# Mutating a nanobody against a Mov34/MPN/PAD-1 family protein

The target is a Mov34/MPN/PAD-1 family protein from Ilumatobacter.

Target sequence: MIEISRDAYNQIIGEALDEYPLEMCGLLVGPSPDRAPEFHATRNDDASARVYTVNPKDFMRIDMAADERGWEINGVVHSHTHSEPYPSATDVAAAVGPHWHYVIVSLKRQAPEVRSYRIADGEIIEEQIAVL

Starting nanobody, numbered sequentially: QVQLQESGGGLVQPGGSLRLSCAASGDIRSFVKLGWYRQSPGKQRELVATILDGDRPYHVYSVKGRFTISRENAKNAWYLQMNSLKPEDTGVYYCHAKDSLVRESWGQGTQVTVSS

Backbone model:
């Protein structure tokens, strides 16, 4: 399970809608591995409706700011503009490790659908999101 | 280049209603996204409501149940009905559109002030 603040959850959906029809991406930041009170939007270096790459300078800035306050990046968020809220083969191949949360916002259907996953050794496990 | 023009802003008391209109100079069916954004003093512009692909409306959490986005293809226009207005809704409201080539159009903005 990942705990995401109401503000962060709303920002995730807002950023996905702002970037439509392109994929958005960003990072989850929190005081512990499974808590994300903050979402930080990042530039998507691919500028694409199908793939994403978190801008390395944005990553470094966010990582350094988190470290200064004893926090960590604990996940990544991206949007699917026309597909299910489920990791693609590309997403799985690019996964950093089992300790991150992989949050996907799908804009395929009538309303935004948000799901979270753990990815370990190519295995995808859906987890619950608690919005606080 | 499609031109957008907002109307319907003004001064209103808390609990009141306003209806914003966005008139486009071209066929709005060519847009994949129609939207309303607002900017409060000292803050960044934020999404308020949007229609994706002509028929998928979304309202941000802070306005859900109070604001309603709608469109009228025959008039090349879309609207924001704002009910139960609060002081925190005060700001400049902009209409916005994107086409399938990610080309953006913005209106010049209309002031909405909610004050007793």
């Amino acid at each position: 399970m990942i705990e995401i603040s109401r503000d962060a959850y709303n920002q995730i959906i807002g950023e996905a809608l702002d970037e439509y029809p392109l994929e958005m991406c960003g990072l989850l930041v929190g005081p512990s591995p499974d808590r994300a009170p903050e979402f930080h939007a990042t530039r998507n270096d691919d500028a694409s409706a199908r793939v994403y790459t978190v801008n390395p300078k944005d990553f470094m800035r966010i990582d350094m700011a988190a470290d200064e306050r004893g926090w960590e990046i604990n996940g990544v968020v991206h949007s699917h503009t026309h597909s299910e809220p489920y990791p693609s083969a590309t997403d799985v191949a690019a996964a950093v490790g089992p300790h991150w949360h992989y949050v996907i916002v799908s804009l395929k259907r009538q309303a935004p659908e948000v799901r979270s996953y753990r990815i370990a050794d190519g295995e995808i496990i859906e987890e619950q999101i608690a919005v606080l | 280049q499609v031109q957008l023009q907002e109307s319907g802003g003004g001064l209103v008391q808390p609990g009141g209603s306003l209806r914003l209109s966005c008139a486009a100079s071209g066929d709005i069916r060519s847009f994949v996204k129609l939207g309303w954004y607002r900017q409060s003093p000292g803050k960044q512009r934020e999404l308020v409501a949007t229609i994706l692909d002509g028929d998928r409306p979304y309202h941000v959490y802070s306005v859900k149940g109070r604001f309603t986005i709608s469109r009228e293809n025959a008039k090349n226009a879309w609207y924001l009905q704002m009910n139960s207005l609060k002081p925190e809704d005060t700001g400049v409201y902009y209409c916005h559109a994107k086409d399938s080539l990610v080309r953006e159009s913005w209106g010049q903005g209309t002031q909405v002030t909610v004050s007793s």

All structures and binding effects here are computed, not measured.

## 1. K33W and Y58M

After these mutations, does the nanobody bind more or less avidly?

Prediction: less avidly, it seems. Binder K33 hydrogen-bonds to the backbone of target L17, while binder Y58 rests against target I13, L17 and P112. The mutant docks differently, with W33 on target P112 and M58 only grazing L17. The starting design remains the template, our best so far.

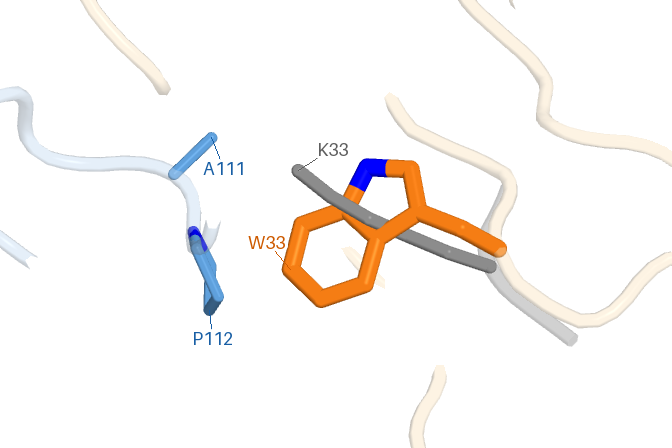
K33W near target A111 and P112, with the old binder overlaid on the new pose: old side chain gray, new orange, target residues blue. Only one of the repeated predictions is pictured each time, with dashes for its possible hydrogen bonds; a bond that most other predictions lack is treated as absent in the text.

## 2. K33R and D55S

Could this pair weaken the interaction?

Prediction: yes, it likely weakens it greatly. No reliable pose emerges. Binder D55 only brushes target Q110, so arginine's bulkier tip may fit poorly beside target L17, though either mutation could be responsible.

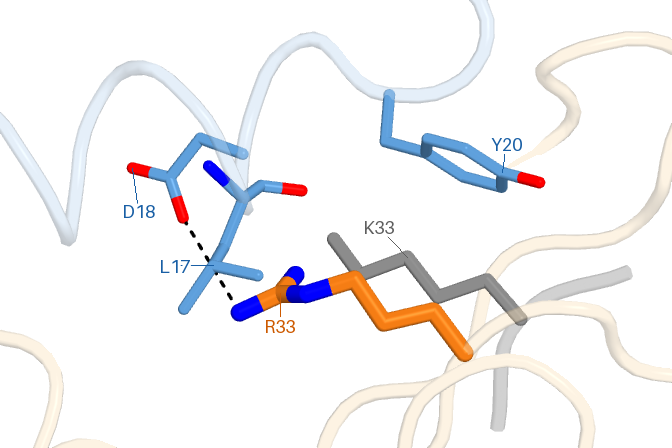
K33R beside target L17, D18 and Y20.

## 3. D55F and K98Y

How do these mutations rate for binding?

Prediction: very harmful, most likely. Binder K98 hydrogen-bonds to the backbone of target D18 and Y20, whereas Y98 leans on target P21. Binder F55 finds no lasting partner, and V32 and T50 lose packing. A ring seems a poor substitute for lysine's amine, which suits backbone carbonyls.

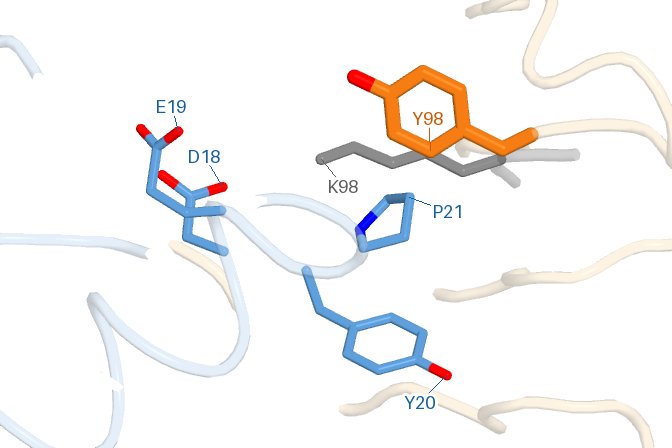
K98Y with target D18 through P21.

## 4. L52Y and D53L

Could this pair give the nanobody a tighter hold?

Prediction: no, a far looser hold. In the template, L52 touches target L17 and Y20, and D53 hydrogen-bonds to that tyrosine. The mutant has no dependable pose. Leucine's side chain cannot make the bond, and the larger Y52 may add crowding.

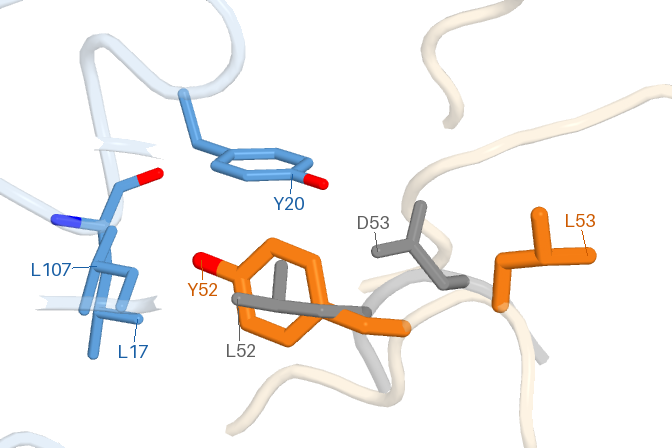
L52Y and D53L overlaid on the template's pose, near target L17, Y20 and L107.

## 5. L52R and R56K

Is binding more or less avid after these swaps?

Prediction: much less avid, it seems. Binder R56 hydrogen-bonds to target Y20 and the backbone of L107, K108 and R109. The mutant cannot be placed with confidence. Lysine keeps the charge at 56, so the likelier culprit is charged R52 beside the target's greasy L17.

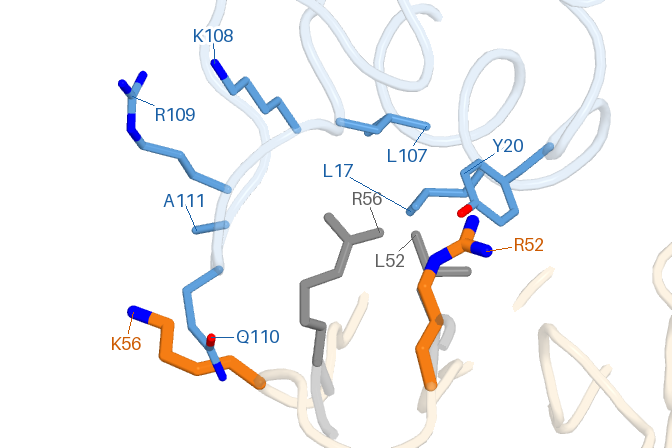
L52R and R56K on the template's pose, with target L17, Y20 and L107 through A111.

## 6. Y58G and V102F

Could these mutations weaken the interaction?

Prediction: yes, probably by a lot. Binder F102 meets target P21 and L22, as valine does. Glycine at 58, however, gives up target I13, L17 and P112. Binder H59 gains contacts with target K108 and R109, but V32, T50 and D53 lose packing. The missing ring plausibly costs most.

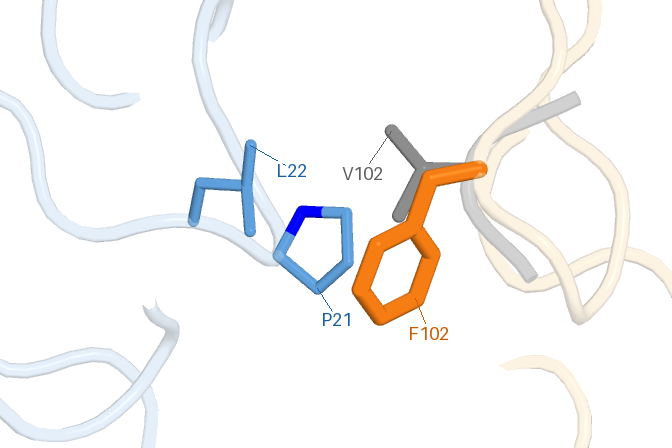
V102F beside target P21 and L22.

## 7. D53Y, D55Y, K98I and V102F

How does this set rate for binding?

Prediction: very harmful, most likely. No convincing complex forms. The mutations remove binder D53 and K98, whose side chains hydrogen-bond to target Y20 and, for K98, D18. Added hydrophobic bulk apparently cannot compensate, though the four effects are inseparable.

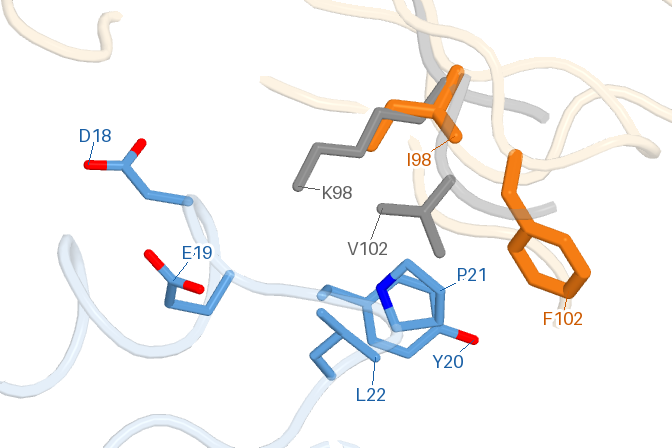
V102F and K98I on the template's pose, near target D18 through L22.

## 8. R56F and Y58K

Could these swaps tighten the nanobody's hold?

Prediction: no, they should loosen it sharply. The docking becomes uncertain. Binder F56 cannot reproduce arginine's hydrogen bonds to the target's L107–R109 loop, and K58 brings charge to the hydrophobic patch of target I13, L17 and P112. Both look mismatched.

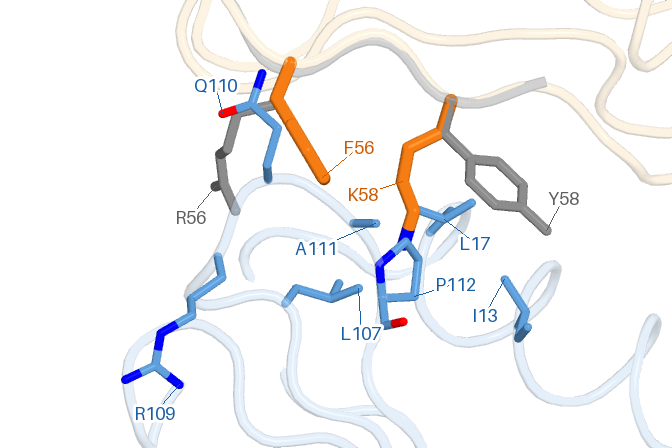
Y58K and R56F on the template's pose, with target residues including I13, L17, L107 and P112.

## 9. R56S and Y58E

With these mutations, does the nanobody bind more or less avidly?

Prediction: less avidly, it seems. Binder S56 loses the loop bonds, probably being too short, and E58 leaves the hydrophobic patch to skim target Q110. The pose shifts, and binder H59 picks up target K108, perhaps cushioning the loss.

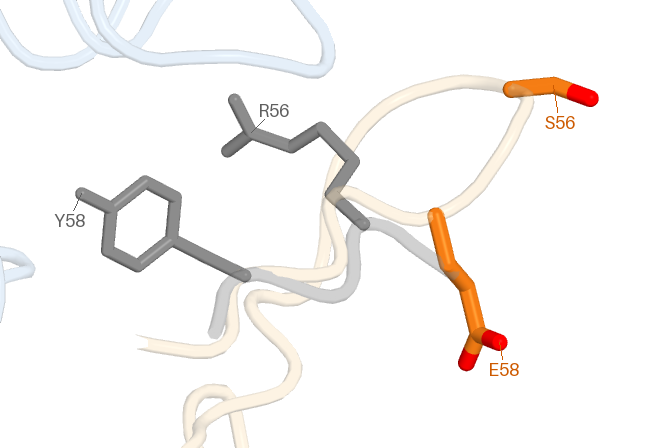
R56S and Y58E, with the old binder overlaid on the new pose.

## 10. R56K, K98E, S100E and V102G

Could this combination weaken the interaction?

Prediction: yes, it likely weakens it severely. No trustworthy pose is found. Binder E98 cannot donate lysine's hydrogen bonds and, with E100, may be repelled by target D18 and E19. Binder G102 also lacks a side chain to cover target P21 and L22. R56K's share is unclear.

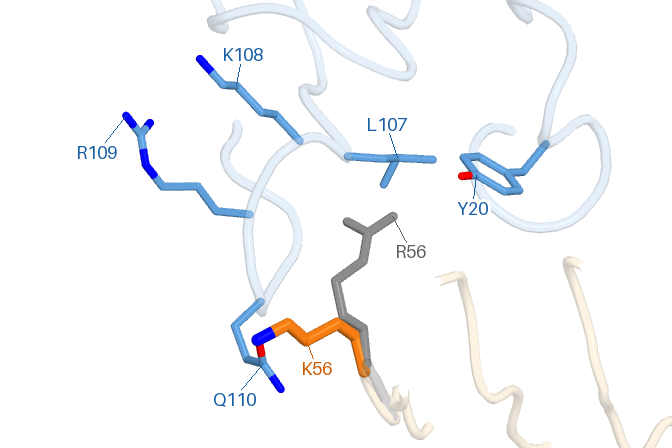
R56K on the template's pose, near target Y20 and L107 through Q110.

## 11. Y58F and E104D

How does this pair rate for binding?

Prediction: beneficial, most likely. Binder F58 keeps target L17 and P112, trading I13 for Q110 and A111. Position 104 makes no lasting contact either way. The patch may prefer a ring without a hydroxyl, but binder V32, L52 and R56 each lose an interaction, so contacts do not fully explain the gain. This mutant becomes the template.

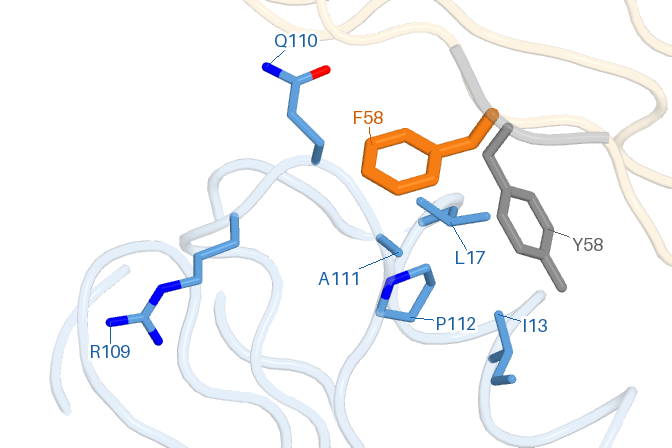
Y58F among target I13, L17 and R109 through P112.

## 12. R56K and F58Y

Could these mutations give a tighter hold?

Prediction: no, a looser one. Binder K56 bonds to the backbone of target L107 and K108 but lacks arginine's bond to Y20. Binder Y58 returns to target I13, L17 and P112, and binder K33 loses a bond to target D18. The lost bonds or the restored hydroxyl could be responsible.

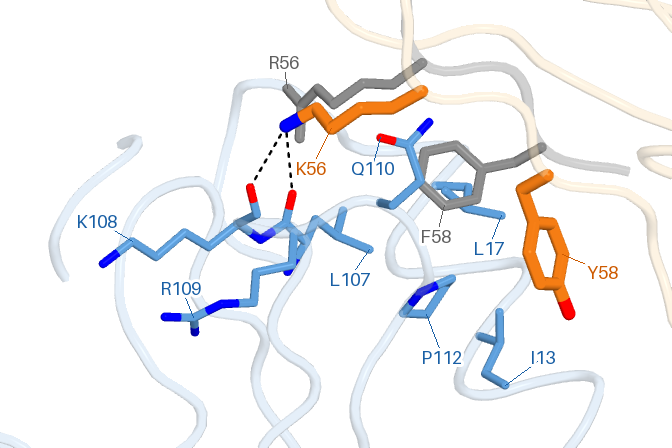
R56K and F58Y with target residues including I13, L17, L107, K108 and P112.

## 13. F58I and K98I

Do two isoleucines make binding more or less avid?

Prediction: less avid, it seems. Binder I58 retains target L17 and P112 but drops Q110 and A111. Binder I98 touches target P21 in place of the backbone bonds to D18 and Y20. Hydrophobicity alone appears insufficient at one or both positions.

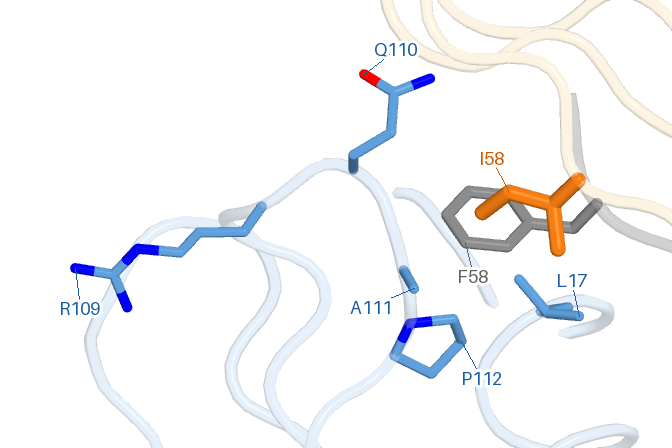
F58I near target L17 and R109 through P112.

## 14. R29S and P57I

Could this pair weaken the interaction?

Prediction: unlikely; it should strengthen it. Before and after, binder position 29 has no stable partner and 57 only grazes target Q110. The neighbours change, however: binder R56 adds packing against target Y20 and a bond to the T81 backbone, while binder F58 reaches target L107. Removing proline may let the binder's loop adjust, though R29S could contribute. Both mutations join the template.

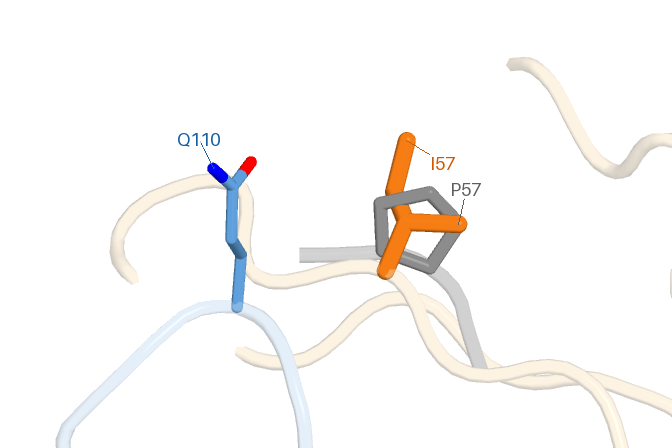
P57I beside target Q110.

## 15. T50R and I57M

How do these swaps rate for binding?

Prediction: very harmful, most likely. Binder T50 sits against target L17, while I57 is peripheral. The mutant finds no clear binding mode, plausibly because a long, charged arginine cannot fit where the small threonine does.

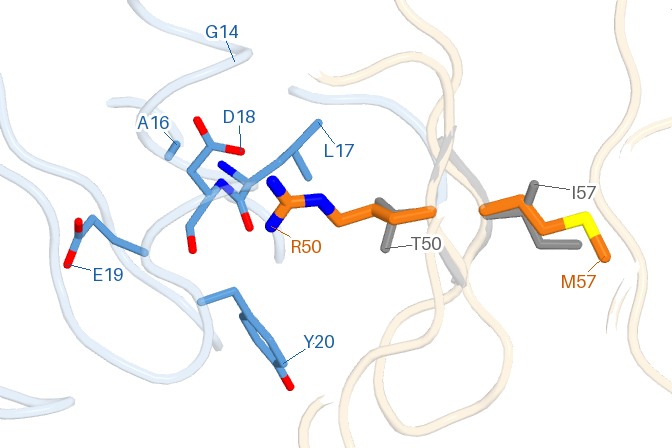
T50R and I57M on the template's pose, near target G14 and A16 through Y20.

## 16. F31L, L52F, D55N and R56K

Could this set tighten the nanobody's hold?

Prediction: yes, a tighter hold. Binder F52 spans target L17 and Y20, where the template's leucine reaches only Y20. Binder K56 gives up target Y20 and T81 but bonds to the backbone of L107 and K108. Binder N55 brushes target Q110, and L31 makes no steady contact. The new ring may drive the gain, but no mutant isolates it. All four mutations are kept.

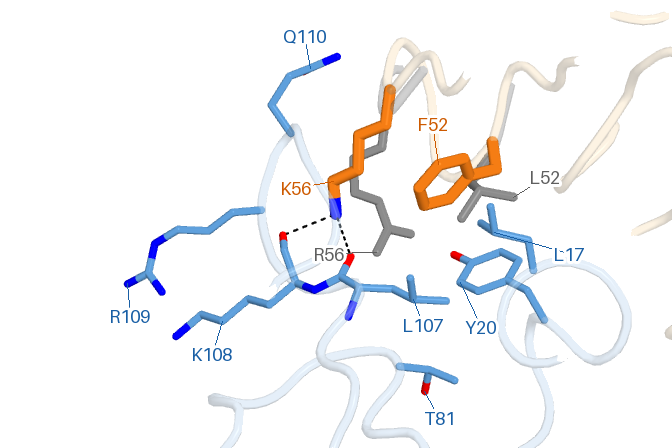
R56K and L52F with target L17, Y20, T81 and L107 through Q110.

## What this target wants

Mutant 16 is the best design, predicted to bind far better than the start. It carries R29S, F31L, L52F, D55N, R56K, P57I, Y58F and E104D.

Final sequence: QVQLQESGGGLVQPGGSLRLSCAASGDISSLVKLGWYRQSPGKQRELVATIFDGNKIFHVYSVKGRFTISRENAKNAWYLQMNSLKPEDTGVYYCHAKDSLVRDSWGQGTQVTVSS

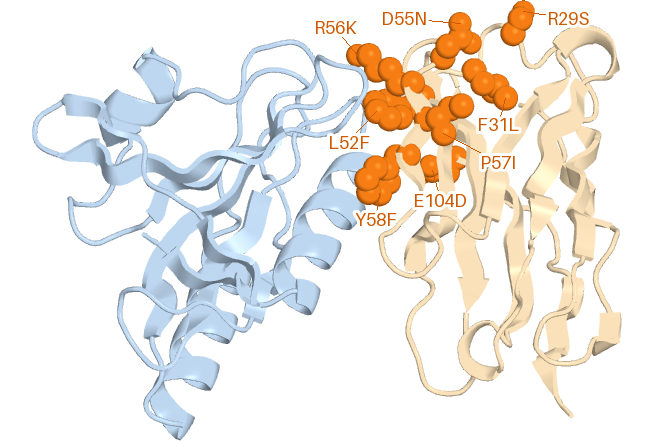
The final complex, target pale blue and binder pale orange, with side chains that differ from the start as orange spheres.

The predictions favor uncharged packing around target L17, supplied by binder L47, T50, F52 and F58. Phenylalanine at 52 also reaches target Y20, and at 58 it covers target I13 and P112. Binder V32 and V102 add compact hydrophobic contacts at target P21.

Around that core, they favor hydrogen bonds: binder Y37 to target D18, binder D53 to target Y20, and binder K98 to the backbone of both. Position 56 suits a long, positive donor for the target's L107–K108 backbone, either arginine or, in the final design's setting, lysine.

Because mutations always come in groups, individual lessons remain inferences. Still, the predictions argue against charge at binder positions 50, 52 and 58, losing the ring at 58, and replacing K33, D53 or K98.